Client: How does a nanobody grip a mostly helical surface that mixes greasy side chains with polar and charged ones? The target is an ANTAR domain-containing protein from Rhodococcus sp. NBC_00297.

Target: MSQHQPADSPDDTKQAARLRSALDHRRIEAMAVGIVMVIDDVGILEATARIAADAQRQGMDIHALAATICHTRIYP

Starting nanobody: QVQLQESGGGLVQAGGSLRLSCAASGSIISSSAMGWYRQAPGKQRELVAHSTSGGSTYYADSVKGRFTISRDNAKNTVYLQMNSLKPEDTAVYYCNANQFVRRSNFEFYWGQGTQVTVSS

This is the structural model for those sequences.
Amino acid sequence: MSQHQPADSPDDTKQAARLRSALDHRRIEAMAVGIVMVIDDVGILEATARIAADAQRQGMDIHALAATICHTRIYP
Amino acid sequence: QVQLQESGGGLVQAGGSLRLSCAASGSIISSSAMGWYRQAPGKQRELVAHSTSGGSTYYADSVKGRFTISRDNAKNTVYLQMNSLKPEDTAVYYCNANQFVRRSNFEFYWGQGTQVTVSS
């Protein structure tokens, strides 16, 4: 009998916020890759590999390293 | 050369507050950024808050509005004020200094960590 939920229900609002956060995380990761490409003069595959390798060496979530790169390079 | 020592952790009830301190020794280069990271058992360190030498701040979505990073340059100390604590905030909290060495290379300096436990 229930055909749909209104778009502004509390559960839909929480799901939309989670989606926006996930998209923002991917944007931050992509920005970090681009920064490394420019700074290190390397292609996208090598820049991506360097970020992943450094995150693993430091025991960091890759999002944590990407945010650190962006924050220190974009917002001195 | 840089040495970091965290303090201020402990056991606190949900909804409570703690203030973590990170005392730095040695010289801090003007381009150094300071941060707080946390690690729950079986997980990797996640960024909690970050402060650049220029005063820009960043917070993880999970702590925005509840946590505040600040610096006291005279005491060479960084703080994390944690309000409205939740059981999900339970972790070892690490202070971090990162210095840009050359190109995209960072040198990361980590403290030993301080345990924060939030009971329900």
């Amino acid at each position: 009998m229930s055909q749909h939920q209104p778009a502004d229900s509390p559960d839909d609002t929480k799901q939309a916020a989670r989606l926006r956060s996930a998209l923002d995380h991917r944007r931050i990761e992509a920005m970090a890759v681009g920064i490394v490409m420019v700074i290190d003069d390397v292609g996208i595959l090598e820049a991506t590999a360097r970020i992943a390798a450094d995150a693993q060496r430091q025991g960091m979530d890759i999002h944590a390293l990407a945010a650190t790169i962006c924050h220190t390079r974009i917002y001195p | 050369q840089v040495q970091l020592q965290e303090s201020g952790g402990g056991l606190v009830q949900a909804g409570g507050s703690l203030r973590l301190s990170c005392a730095a020794s040695g010289s801090i280069i003007s381009s150094s950024a300071m941060g707080w990271y946390r690690q729950a058992p079986g997980k990797q360190r996640e960024l909690v808050a970050h402060s650049t030498s220029g005063g820009s701040t960043y917070y993880a979505d999970s702590v925005k509005g509840r946590f505040t990073i600040s610096r006291d340059n005279a005491k060479n100390t960084v703080y994390l004020q944690m309000n409205s604590l939740k059981p999900e905030d339970t972790a070892v909290y690490y202070c971090n200094a990162n210095q840009f060495v050359r190109r995209s290379n960072f040198e990361f300096y980590w403290g030993q960590g301080t345990q924060v436990t939030v009971s329900s």

Consultant: It must cover the greasy parts while giving buried polar groups hydrogen-bond partners. Every structure and outcome here is a prediction, not a measurement. Numbering runs sequentially along each chain, without an antibody scheme.

Client: What about H50E, Y58E and F108L?

Consultant: Binder His50 hydrogen-bonds to target His71, Tyr58 lies against target Ala67 and His71, and Phe108 against target Gln58, Met60 and Leu65. The candidate underperforms badly in silico, with no reliable placement. Trading rings for acids may be costly, but the three effects are inseparable.

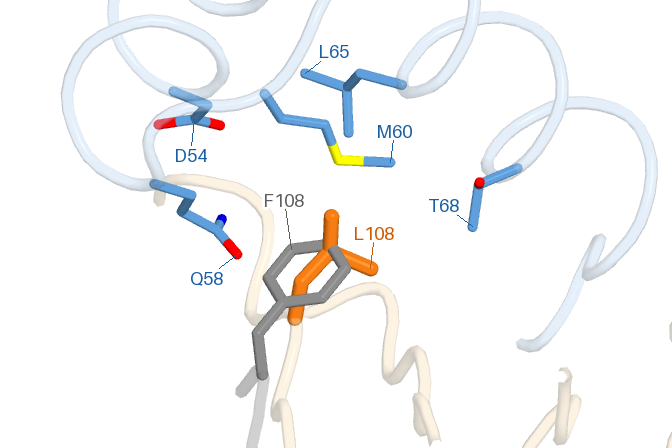
F108L near target Gln58, Met60 and Leu65, with the old side chain gray, the new orange and target residues blue. The close-ups each come from a single predicted structure, whose polar contacts are dashed; some don't hold up in repeat predictions, and the text doesn't count them.

Client: Y58N with F100R?

Consultant: Tyr58 covers target His71, and CDR3's Phe100 leans on target Arg73. This is computed to be strongly unfavorable, and its position is uncertain. The new arginine might repel Arg73.

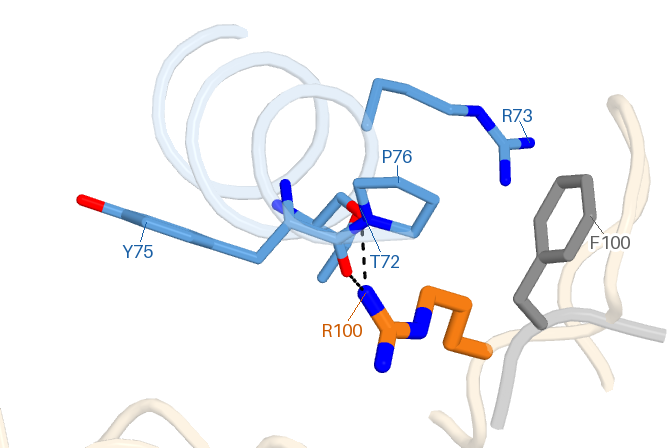
F100R near target Thr72 and Arg73.

Client: T57I with F100T?

Consultant: CDR2's Thr57 grazes target His71, while Phe100 meets target Arg73. The pair outperforms the start in silico and becomes the best design so far. The new residues keep those contacts, leaving the gain unexplained, though position 100 apparently needs no ring.

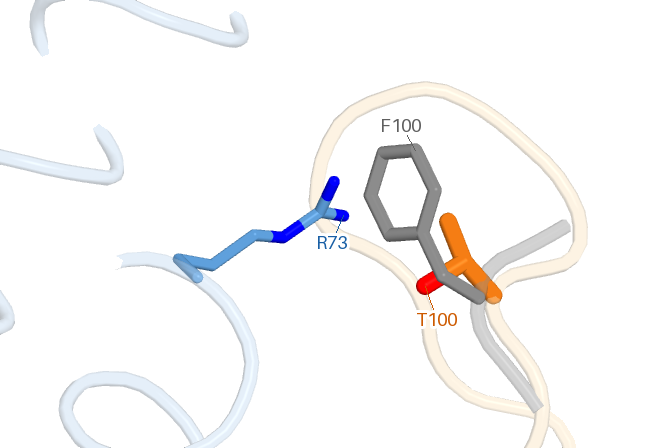
F100T beside target Arg73.

Client: T52Y and S104H?

Consultant: CDR2's Thr52 touches target His71 and hydrogen-bonds to the target's Tyr75 backbone. CDR3's Ser104 touches target Val36 and bonds to Asp40 through side chain and backbone. The change is computed to be unfavorable. Both backbone bonds disappear, and Tyr52 reaches target Ala67 and Thr68. The binder shifts, perhaps to accommodate the rings, losing framework bonds to target Thr68 and Gly59 while forming others.

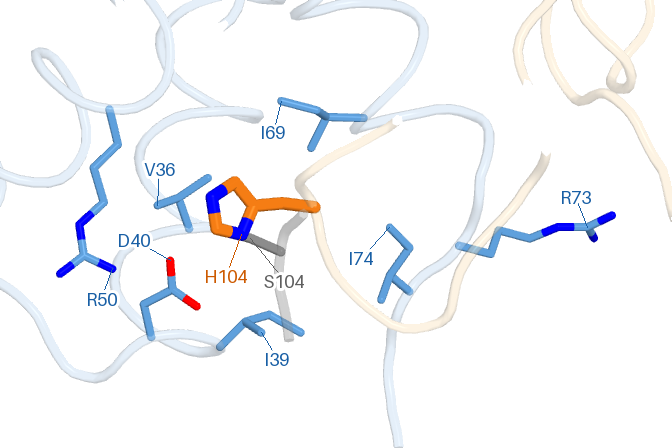
S104H near target Val36, Asp40 and Ile69.

Client: S104N, N105Q and F106M, all in CDR3?

Consultant: Ser104 holds target Asp40, Asn105 skims target Asp54 and Arg73, and Phe106 rests on target Ile69 and Thr72. The set is computed to be favorable, so all three carry forward. Asn104 loses the Asp40 bonds, Gln105 brushes Arg73, and Met106 retains Thr72. These thinner contacts don't explain the improvement.

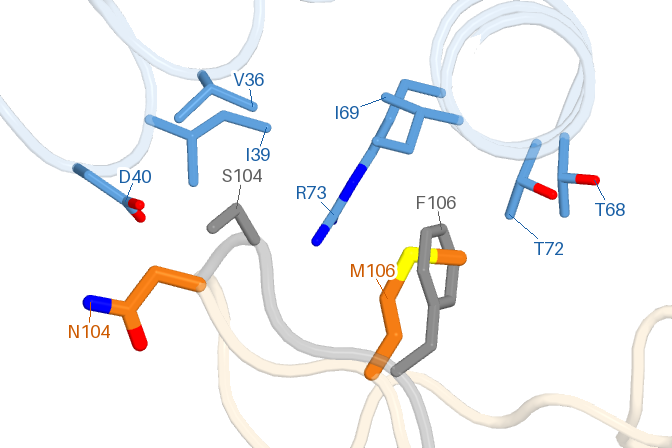
S104N and F106M near target Asp40, Ile69 and Thr72.

Client: S56W plus Y58L?

Consultant: In CDR2, Ser56 hydrogen-bonds to target His71 and touches Tyr75, while Tyr58 covers target Ala67 and His71. This underperforms heavily in silico, without a dependable pose. Tryptophan lacks serine's hydroxyl and could crowd the site.

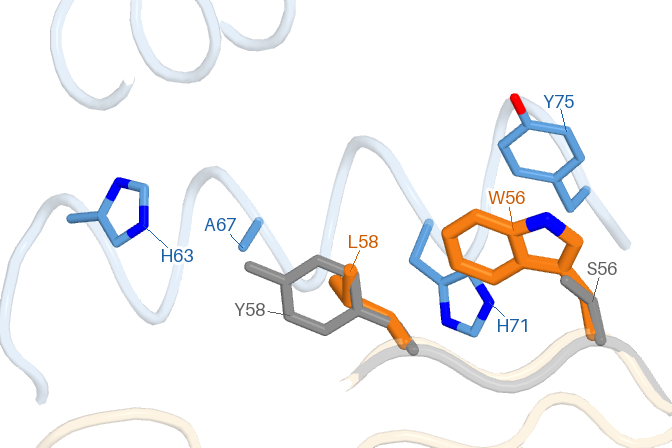
S56W and Y58L overlaid on the earlier pose, near target Ala67, His71 and Tyr75.

Client: N98I and M106F?

Consultant: CDR3's Asn98 grazes target Thr68 and Thr72, and Met106 sits on that same Thr72. The result is computed to be very unfavorable, with no trustworthy arrangement. Phe106 was accommodated earlier, so suspicion falls on Ile98, though the surrounding loop has changed.

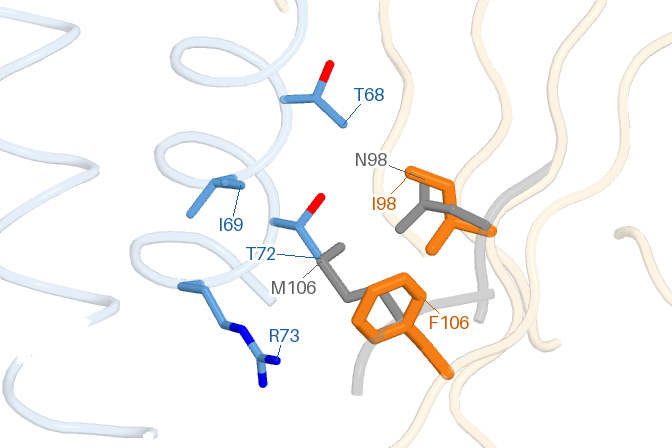
N98I and M106F overlaid on the earlier pose, near target Thr68, Ile69 and Thr72.

Client: S51R, G54F and R103K?

Consultant: CDR2's Ser51 and Gly54 lightly touch target His71 and Pro76, respectively, and the backbone of CDR3's Arg103 bonds to target Arg73. The trio underperforms by far in silico and cannot be placed reliably. Added bulk may distort CDR2.

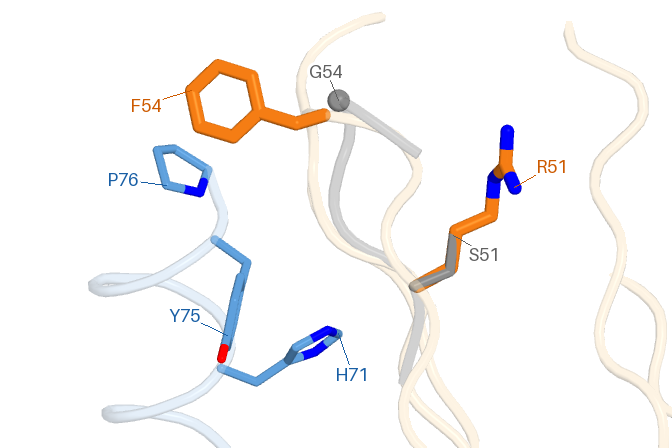
S51R and G54F overlaid on the earlier pose, near target His71, Tyr75 and Pro76.

Client: Y58L with N104S?

Consultant: Tyr58 lies on target Ala67 and His71, while Asn104 only skims target Ile39, Asp40 and Arg73. This candidate outperforms the best design so far in silico and replaces it. Leu58 keeps His71. Ser104 regains both Asp40 bonds and nestles against target Val36 and Ile39, and binder Arg103 bonds to the Ile39 backbone. A small hydroxyl meeting a carboxylate plausibly helps, though Leu58 may contribute. Leucine's acceptance also casts suspicion on the earlier Trp56.

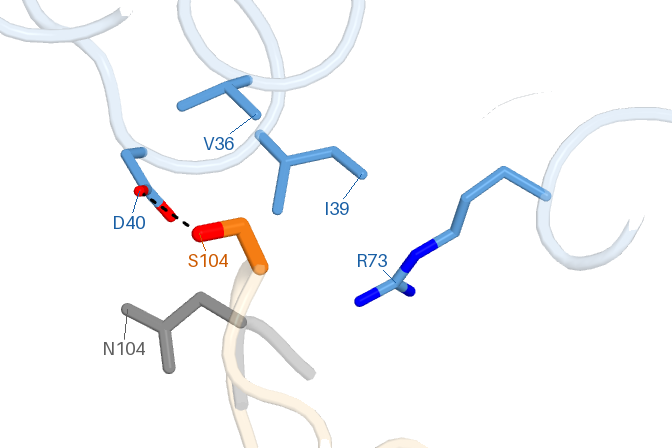
N104S near target Val36, Ile39 and Asp40.

Client: S56T and L58I?

Consultant: Both Ser56 and Leu58 contact target His71, the serine through a hydrogen bond. In silico the pair underperforms severely, leaving the pose uncertain. Both replacements branch next to the backbone, which may fit poorly around His71.

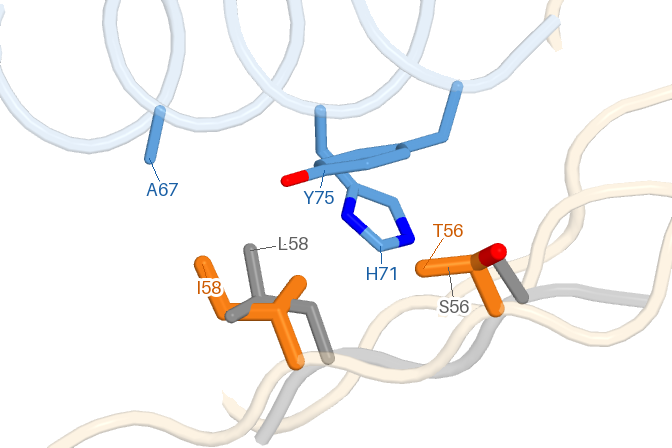
S56T and L58I near target Ala67, His71 and Tyr75.

Client: G54D, L58Y and V101R?

Consultant: Gly54 grazes target Pro76, Leu58 touches target His71, and CDR3's Val101 has no stable partner. Together they are computed to be highly unfavorable. Tyr58 recovers target Ala67 and the new charges find no firm partners, while framework contacts with target Gln58, Gly59 and Ala64 are lost. Tyrosine served before, so the charges or the lost glycine seem likelier causes.

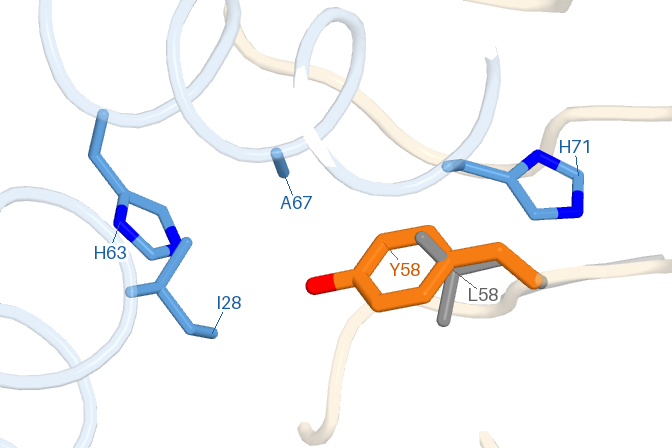
L58Y near target Ala67 and His71.

Client: T52L with G54R?

Consultant: Thr52 touches target His71 and Pro76 and bonds to the Tyr75 backbone, while Gly54 skims Pro76. This underperforms sharply in silico. Leu52 keeps only His71, having no hydroxyl for the bond, and Arg54 merely brushes Tyr75. Every candidate replacing Gly54 has suffered, so the turn may need its flexibility.

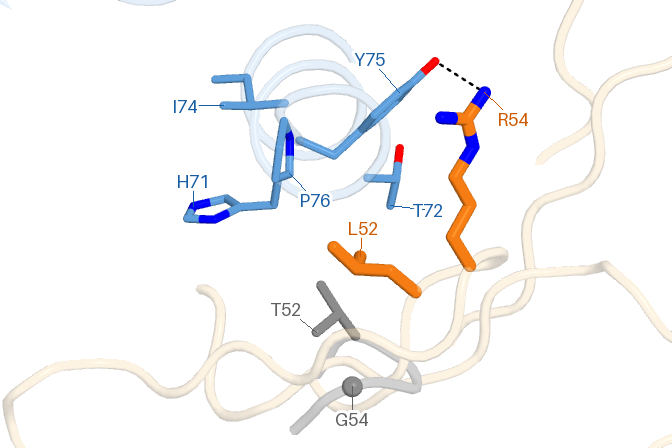
T52L and G54R near target His71, Tyr75 and Pro76.

Client: S104I and F108L?

Consultant: Ser104 bonds to target Asp40, and CDR3's Phe108 spans target Gln58, Met60 and Leu65. The combination is computed to be unfavorable. Ile104 loses the bonds and Leu108 no longer reaches Leu65; either loss could matter.

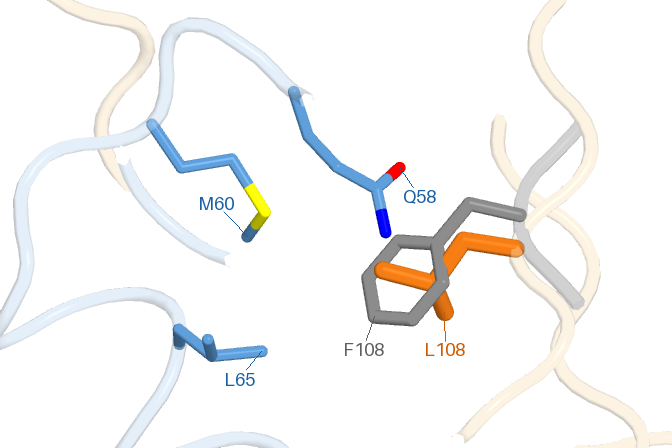
F108L near target Gln58, Met60 and Leu65.

Client: T52S and F108S?

Consultant: Thr52 holds the target's Tyr75 backbone, and Phe108 covers target Met60 and Leu65. The candidate underperforms greatly in silico, with no credible pose. Serine at 108 would probably leave that greasy patch uncovered.

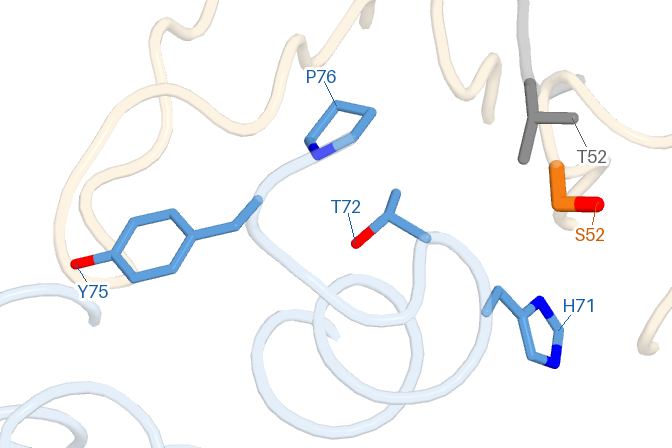
T52S near target His71, Tyr75 and Pro76.

Client: T52S with R103L?

Consultant: Thr52 has the same contacts, and Arg103 bonds to target Ile39 and Arg73. The change is computed to be roughly neutral and isn't kept. Ser52 preserves the Tyr75 bond but not the packing, and Leu103 retains only its backbone bond to Arg73. That tolerance points to F108S as the previous candidate's main problem.

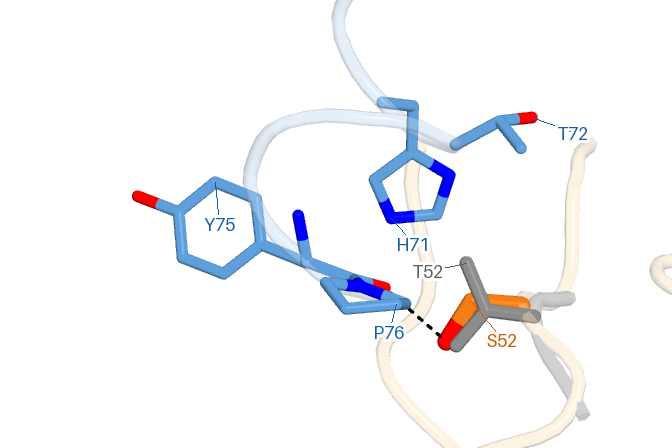
T52S beside target His71, Tyr75 and Pro76.

Client: S104W and F108V?

Consultant: Ser104 sits against target Val36, Ile39 and Asp40, and Phe108 against target Gln58, Met60 and Leu65. The pair underperforms in silico. Trp104 still bonds to Asp40 and additionally reaches target Arg50, Asp54 and Ile69, but Val108 only grazes Gln58. Broader contact at 104 seemingly cannot offset the lost ring, though tryptophan may carry its own cost.

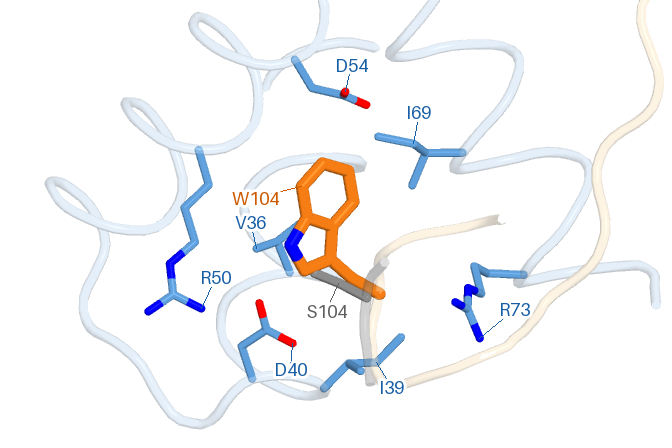
S104W near target Val36, Asp40, Arg50 and Ile69.

Client: A33V, S51I and I57L?

Consultant: CDR1's Ala33 skims target Thr72, while Ser51 and Ile57 skim target His71. These are computed to be markedly unfavorable. Val33 presses on Thr72, Ile51 loses steady contact, and Leu57 stays peripheral. Binder His50 stops packing against His71, suggesting the added bulk disturbs neighboring residues.

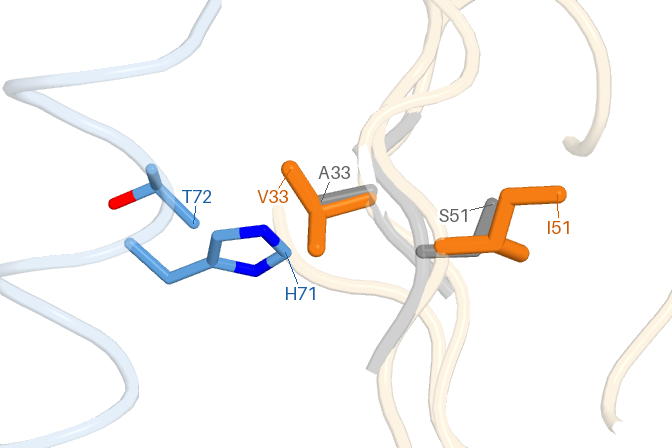
A33V and S51I near target His71 and Thr72.

Client: Which design comes out best?

Consultant: The one carrying T57I, Y58L, F100T, N105Q and F106M, with Ser104 restored. It far outperforms the start in silico and has a confidently predicted interface, although binder Asp61 lies near the like-charged target Asp24.

Final nanobody: QVQLQESGGGLVQAGGSLRLSCAASGSIISSSAMGWYRQAPGKQRELVAHSTSGGSILYADSVKGRFTISRDNAKNTVYLQMNSLKPEDTAVYYCNANQTVRRSQMEFYWGQGTQVTVSS

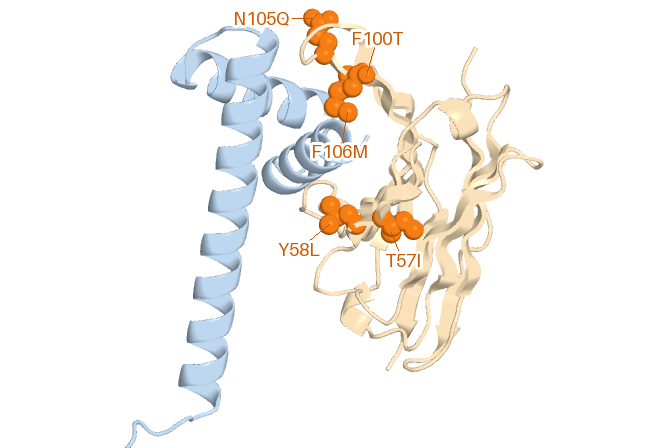
The final complex, with the target pale blue, the binder pale orange and side chains differing from the start as orange spheres.

Client: So what does this target want?

Consultant: The predictions favor a large hydrophobic ring at binder position 108, covering target Met60 and Leu65. Framework Tyr37, Gln44, Arg45, Leu47 and Trp110 support it through packing and hydrogen bonds between target Gln58 and Thr68.

Around target His71 and Tyr75, they favor binder His50, small hydroxyl side chains at 52 and 56, and leucine or tyrosine at 58. In CDR3, they favor Ser104 bonding to target Asp40, Met106 over target Ile69 and Thr72, and a neutral residue at 100 beside target Arg73.

They argue against shrinking Phe108, replacing Gly54, or adding bulk or charge around target His71. Since substitutions always came in groups, each single-position preference remains an inference.